# Side-chain edits at the interface of a minibinder and a TIGR02444 family protein

The starting design was a helical minibinder of 67 residues, modelled against a TIGR02444 family protein from Gammaproteobacteria. All structures and binding effects described here were computed, and none was measured.

Target sequence: MNGESADEFWEFSLALYSQPGVAEYCLRLQDDAGANVNLLLFCCWTGRRGVLLDAKALGAAATVIEDWQVRMLRPLRARRRTAGIAPAEKQRLLAEELTAERHEQALLVQWLDDCGPVPLIAVGDGAACARANLDRYCAALGVALERDNPLLIHGPFDVLSFPTDSTRR

Starting binder sequence: MKEILSEKLREMLRFFLSPEEVEIILEQAEERKKAGVSPEDIRENVRGYIFVAARDSPEEIERRREQ

Predicted complex (target, then binder):
């Protein structure tokens, strides 16, 4: 697996998720429609790189991370939410959840690398690709992506926290 | 630590995490600084905690902020 791509996805995710309204919107999709936040961010990240994910690809990506979600992330999150948990144990669980979250992203990047490229279009409009990916994911979940959603209203400028200084082309 | 973690980043910590959790994370960050961890790695780790904490429901986030 290419560690630089997984690092780039992680840094992209942190930058985008910190933007106004993004976390709130992602959580709404998660709670209302069962969206996976890493898959939402993956749709954005791959789209901005000119990669289109059709419904079959999105289903495969979701399957790749499903076991990790069930066995690791969901139990960790539940334990951290336990009422009366000691501060040291809560900090330990946060650190474990951080590691597990990053690993889930690495699984997605590895799936993308291993399965070969999903058909790529000309990289002229990363925002349009990201919208197309998000639209397909939301459609698979049975919901409509809001027109002025926070995942897409922040321009490429807001996500220029990518680690390479030549990514602006 | 102010030279590493901007006020905006600290505000985000306080928004998504309880005062107790923020204190633990900031103390850990100070220990990592003393151990020679780079400023950028410290910032990335703090942003990661925010990302993880922001996976809780809006009601849980609000409850933590009121603690």
């Amino acid at each position: 697996m290419n560690g630089e791509s997984a690092d780039e996805f992680w840094e992209f995710s942190l930058a985008l998720y910190s933007q106004p309204g993004v976390a709130e919107y992602c959580l709404r999709l998660q709670d209302d429609a069962g969206a996976n936040v890493n898959l939402l961010l993956f749709c954005c990240w791959t789209g901005r790189r000119g990669v289109l994910l059709d419904a079959k690809a999105l289903g495969a990506a979701a399957t790749v991370i499903e076991d990790w979600q069930v066995r690791m992330l969901r139990p960790l999150r539940a334990r951290r939410r336990t009422a009366g948990i000691a501060p040291a144990e809560k900090q330990r669980l946060l650190a474990e959840e951080l590691t597990a979250e990053r690993h889930e992203q690495a699984l997605l990047v590895q799936w993308l690398d291993d399965c070969g490229p999903v058909p790529l279009i000309a990289v002229g409009d990363g925002a349009a690709c990201a919208r197309a990916n998000l639209d397909r994911y939301c459609a698979a979940l049975g919901v409509a992506l809001e027109r002025d959603n926070p995942l897409l209203i922040h321009g490429p400028f807001d996500v220029l926290s990518f680690p390479t200084d030549s990514t602006r082309r | 630590m102010k030279e590493i973690l901007s006020e905006k980043l600290r505000e985000m910590l306080r928004f998504f995490l309880s005062p107790e959790e923020v204190e633990i994370i900031l103390e850990q960050a100070e220990e990592r600084k003393k151990a020679g961890v780079s400023p950028e790695d410290i910032r990335e780790n703090v942003r990661g905690y925010i990302f993880v904490a922001a996976r809780d429901s809006p009601e849980e986030i609000e409850r933590r902020r009121e603690q």

The binder's third helix lay across the target, with Phe51 among target Trp10, Leu14, Tyr17, Val37, Leu41 and Glu101. Its first helix touched target Ser18 and Ala23, and its second rested against target Pro87, Lys90 and Gln91. In the loop after the third helix, Asp56 paired with target Arg80 and Arg81. Every edit below was made in the binder, and each variant was built on and compared with the running best, initially the starting design.

## The second and third helices

Ile24 to Leu, in the second helix, was predicted to be neutral. Isoleucine had packed against target Pro87 and Gln91, whereas leucine kept only the proline contact. Moving the branch point of this hydrophobic side chain apparently mattered little, and the edit was not kept.

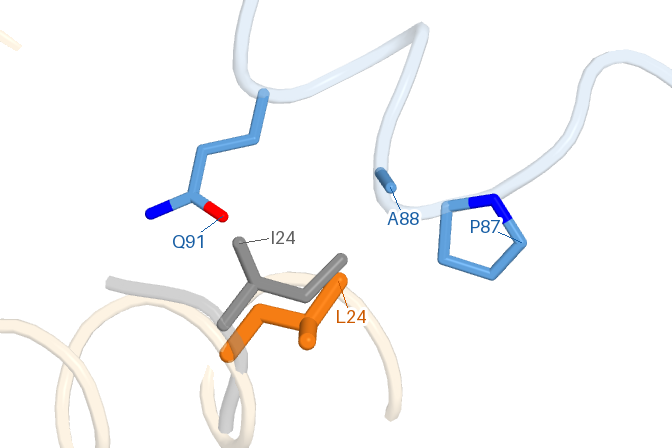
Ile24 to Leu near target Pro87 and Gln91, with the old side chain gray, the new one orange and target residues blue. Here and below, any dashes link polar atoms that lie close in one sampled model; the description keeps to bonds found in a majority of the models.

Combining Glu21 to Ala, Glu44 to Asp and Phe51 to Trp gave a large predicted loss. Originally, Glu21 formed a salt bridge with target Lys90, and Glu44 formed one with target Arg102 while hydrogen-bonding to target Trp10. The variant could not be placed reliably on the target, so its contacts are unknown. Tryptophan may have crowded the Phe51 pocket, but the effects of the three edits could not be separated.

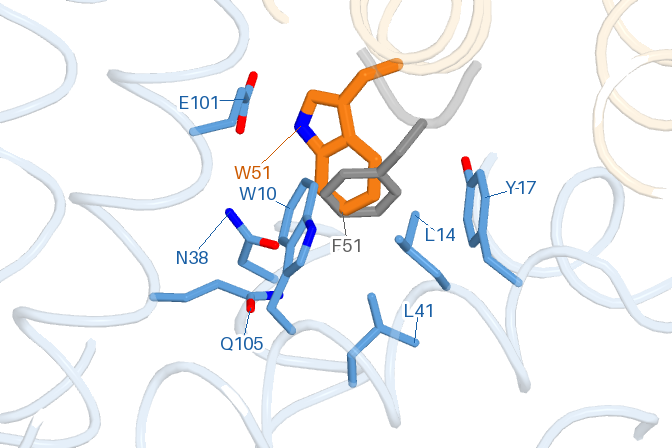
Phe51 to Trp among target Trp10, Leu14, Tyr17, Leu41 and Glu101.

Phe51 to Arg left predicted binding about the same. Arginine retained packing against target Tyr17 and Leu41, hydrogen-bonded to target Asn38 and formed a salt bridge with target Glu101. These polar interactions may have offset the lost packing on target Trp10, Leu14 and Val37, suggesting a pocket with both hydrophobic and polar character. Phenylalanine was retained.

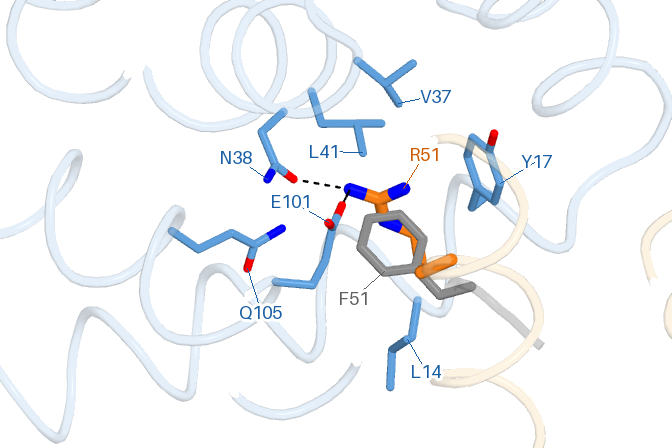
Phe51 to Arg beside target Tyr17, Asn38, Leu41 and Glu101.

Tyr49 to Trp, also in the third helix, was predicted to be harmless but brought no advantage. Tyrosine had hydrogen-bonded to target Gln91 and packed against target Leu94. The larger ring gave up the hydrogen bond and covered target Leu98 as well as Leu94, apparently an even trade.

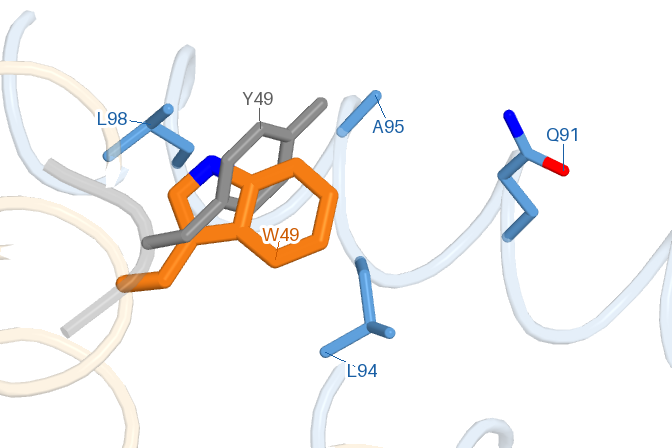
Tyr49 to Trp near target Gln91, Leu94 and Leu98.

Glu21 to Ala on its own was predicted to be neutral. The salt bridge to target Lys90 disappeared, and alanine only grazed target Gln91, while binder Ile25 picked up packing on that glutamine. Exposed ion pairs often contribute little because water competes for both charges. This edit alone therefore did not account for the earlier predicted loss.

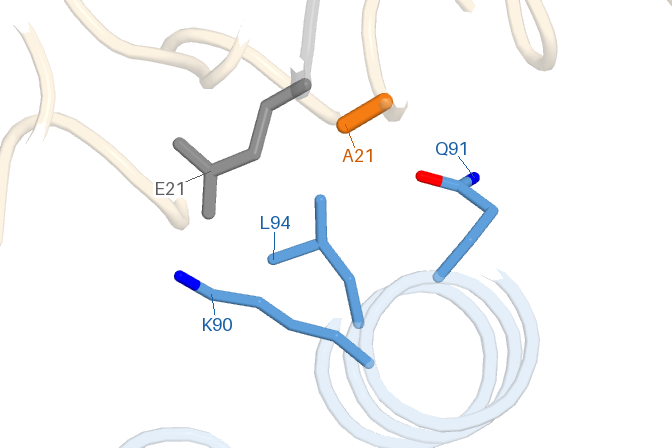
Glu21 to Ala near target Lys90, Gln91 and Leu94.

Gly48 to Val, in the middle of the third helix, was predicted to diminish binding. Glycine had made only faint contact with target Trp10, Leu14 and Leu98, and the valine variant yielded no dependable pose. A branched side chain may have been too bulky where the helix approaches the target so closely.

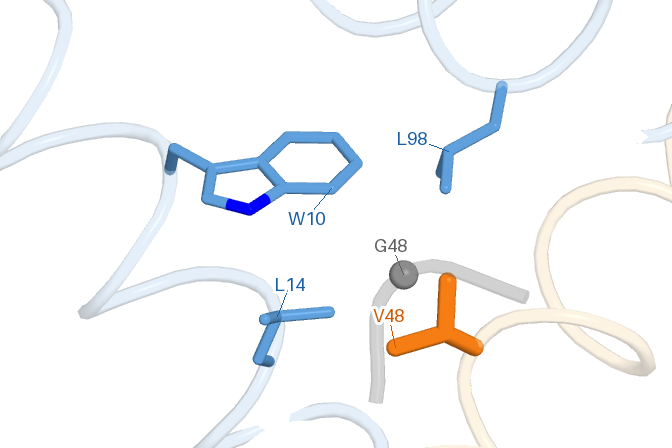
Gly48 to Val facing target Trp10, Leu14 and Leu98.

## The rim of the interface

A variant carrying Phe16 to Tyr, Ile24 to Val and Glu44 to Ala showed no clear predicted change. Tyrosine in the first helix merely brushed target Ala23, against which phenylalanine had packed. Valine held target Gln91 but not Pro87. Alanine gave up the glutamate's bonds to target Trp10 and Arg102, but also removed a negative charge close to target Glu11. These changes may have been individually small or may have cancelled, and the starting design remained the running best.

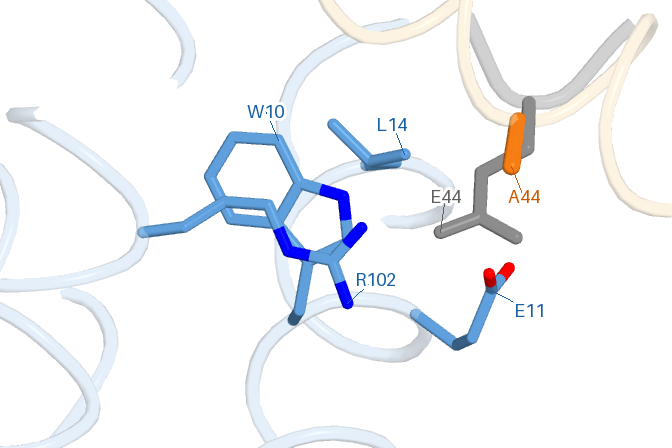
Glu44 to Ala near target Trp10, Glu11 and Arg102.

Together, Lys8 to Arg, Pro58 to His and Arg64 to Lys were predicted to boost binding. In the first helix, Lys8 had lacked a stable partner, whereas arginine hydrogen-bonded to the backbone of target Gln19. In the fourth helix, Pro58 had scarcely reached target Asp31. Histidine packed against target Leu27 and made a backbone hydrogen bond to Asp31, which fits with proline lacking an amide hydrogen to donate. Lys64, like the arginine before it, sat near the like charge of target Arg80.

Elsewhere, binder Glu20 and Glu21 gained salt bridges to target Lys90 and Arg80, respectively, and Ala54 lost a backbone hydrogen bond to target Tyr17. No single edit could be credited, and all three passed into the running best.

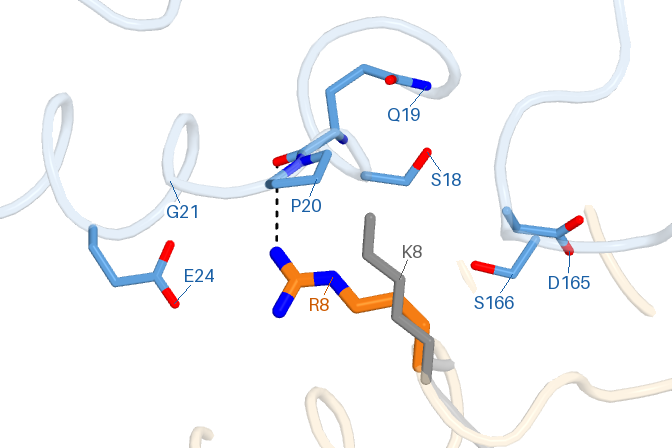
Lys8 to Arg near target Ser18, Gln19, Pro20 and Glu24, with the old binder laid onto the new pose.

Asp56 to Thr, in the loop, produced neither a predicted gain nor a predicted loss. Aspartate's salt bridges to target Arg80 and Arg81 gave way to hydrogen bonds from threonine to target Gln30 and Asp31. A small uncharged polar residue thus seemed an adequate substitute here, although it was not adopted.

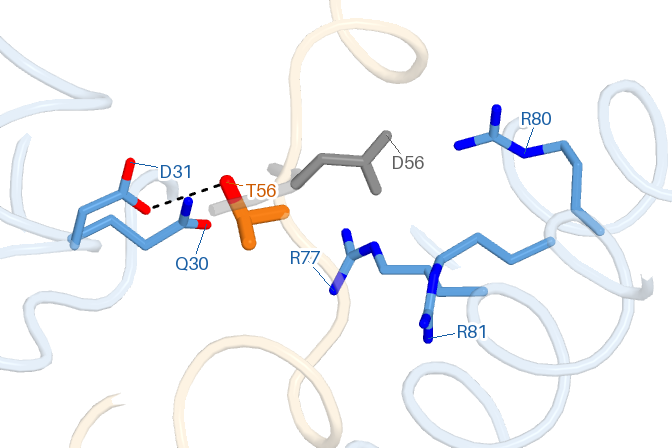
Asp56 to Thr among target Gln30, Asp31, Arg80 and Arg81.

Ser6 to Arg, Glu21 to Gln and Val52 to His were jointly predicted to be strongly deleterious. Ser6 had no lasting target contact, Glu21 paired with target Arg80, and Val52 packed against target Glu97 and Leu98. No trustworthy pose emerged for the variant. Since Glu21 had tolerated alanine earlier, a larger, polar ring at position 52 was a plausible cause, though it was not tested alone.

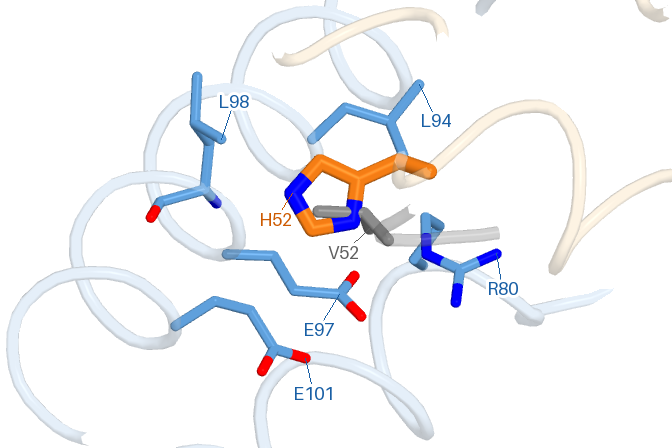
Val52 to His near target Leu94, Glu97, Leu98 and Glu101.

## The third helix and its surroundings

With Gly48 to Ala, the design was predicted to bind more tightly. The added methyl group packed against target Leu14 and Leu98, which glycine had hardly reached. Alanine also favors helix formation more than glycine does. Taken with the valine result, this suggested a hydrophobic gap with room for a methyl group and little more. The variant became the running best.

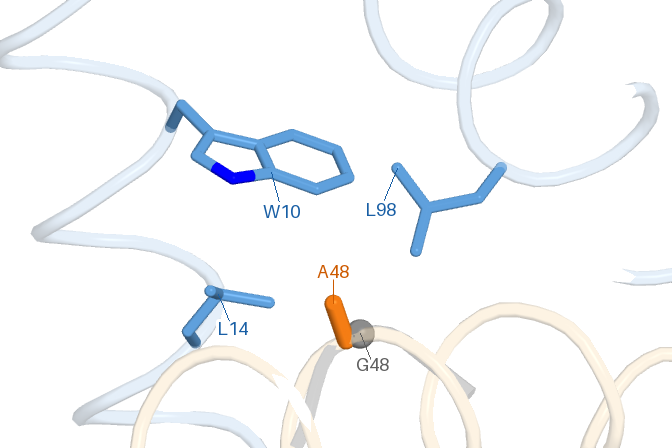
Gly48 to Ala facing target Trp10, Leu14 and Leu98.

Ala54 to Ser, at the end of the third helix, gave a predicted gain and was carried forward. Alanine had simply packed against target Tyr17, whereas serine hydrogen-bonded to it, adding a polar partner with little extra bulk. The first helix also engaged further: Arg8 formed a salt bridge with target Glu24, Phe16 packed against that glutamate, and Met12 met target Tyr17. Both the local bond and these adjustments may have contributed.

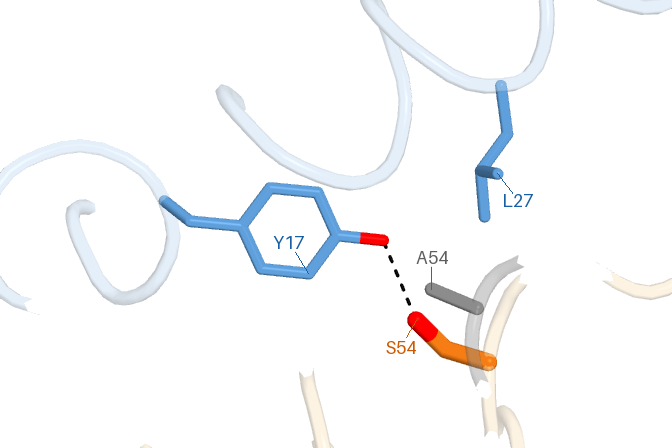
Ala54 to Ser beside target Tyr17 and Leu27.

Tyr49 to Thr was predicted to be harmful. In the running best, tyrosine lay across target Leu94, Ala95 and Leu98, but the short threonine made only marginal contact with the leucines. The salt bridges from binder Glu20 and Glu21 were also lost. Because tryptophan had been tolerated, this patch appeared to need broad coverage more than a hydroxyl group.

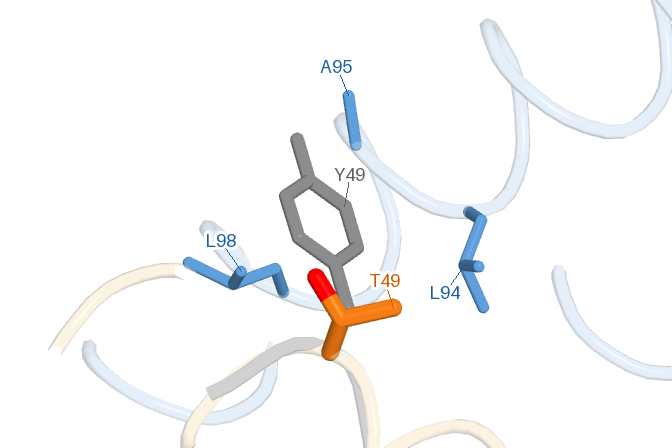
Tyr49 to Thr over target Leu94, Ala95 and Leu98.

The combination of Arg8 to Lys, Phe51 to Trp and Val52 to Leu was predicted to bind much more weakly. Lysine lost arginine's hydrogen bonds to the backbone of target Ser18 and Gln19 and its salt bridge to target Glu24. Binder Met12 also lost its packing on target Tyr17 and Ser18. Tryptophan stayed in the pocket, exchanging target Leu14 for Asn38, and leucine touched the same target residues as valine. The loosened first helix might reflect the lysine, displacement by the bulkier central residues, or both.

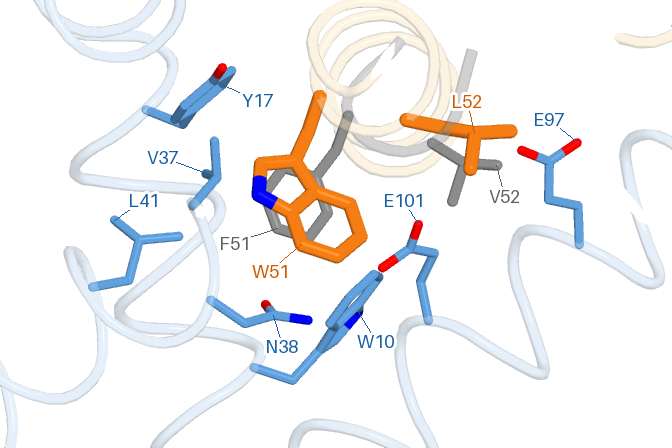
Phe51 to Trp and Val52 to Leu near target Trp10, Tyr17, Asn38, Glu97 and Glu101.

## The second helix and the loop after the third

Ile24 to Leu, now made in the updated running best, was predicted to be neutral. Leucine preserved isoleucine's packing on target Lys90 and Gln91 and added target Pro87. As in the starting design, either isomer seemed to serve, and isoleucine stayed.

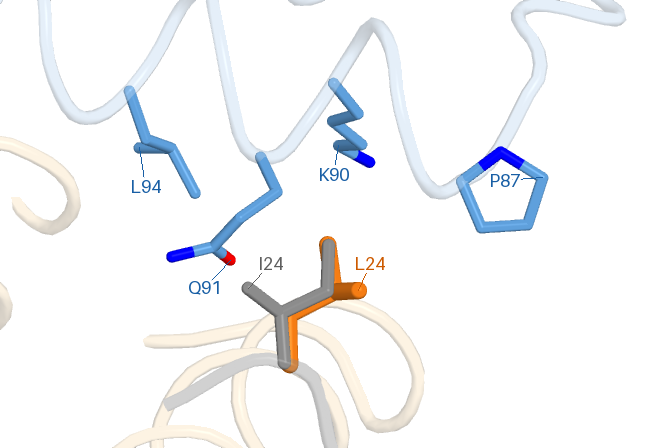
Ile24 to Leu near target Pro87, Lys90 and Gln91.

A large predicted loss followed Val52 to Leu, Asp56 to Gln and Ser57 to Ala. Leucine kept target Glu97 and Leu98 but lost valine's contact with Glu101. Glutamine replaced the salt bridge to target Arg81 with packing on target Arg77 and Arg81 and hydrogen bonds to target Arg80 and Glu97. Alanine lost serine's slight contact with target Asp31. Farther away, Arg8 lost its bonds to the backbone of target Ser18 and Gln19. The longer side chains may have shifted the binder, but no individual cause was established.

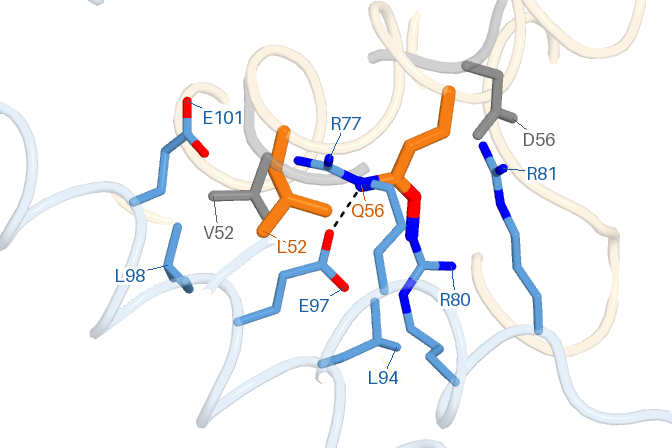
Val52 to Leu and Asp56 to Gln near target Arg77, Arg80, Arg81, Glu97 and Leu98.

## The complete interface

The best design overall carried Lys8 to Arg, Gly48 to Ala, Ala54 to Ser, Pro58 to His and Arg64 to Lys. It had a confidently modelled interface and was predicted to bind much more tightly than the starting design.

Final binder sequence: MKEILSERLREMLRFFLSPEEVEIILEQAEERKKAGVSPEDIRENVRAYIFVASRDSHEEIERKREQ

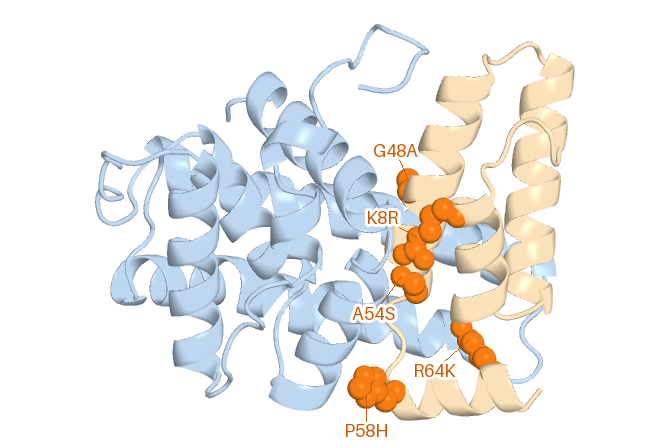
The final complex, with the target pale blue, the binder pale orange and side chains that differ from the start as orange spheres.

The predictions favor a closely fitted third helix. This means alanine at binder position 48 against target Leu14 and Leu98, a large aromatic residue at 49 over target Leu94 and Leu98, and serine at 54 to hydrogen-bond with target Tyr17. Phenylalanine suits the pocket at 51, with arginine a comparable alternative, and compact valine suits 52.

At the rim, they favor Arg8 reaching the backbone of target Ser18 and Gln19 and the charge of target Glu24, with His58 beside target Asp31, although these residues were gained only together with Lys64. Binder positions 21, 24 and 56 appear more permissive, and the salt bridges at 21 and 56 could each be given up without predicted cost.

The predictions argue against valine at 48 and a short side chain such as threonine at 49. Tryptophan at 51 and larger residues at 52 also warrant caution: every variant containing them showed a large predicted loss, though always in the company of other edits.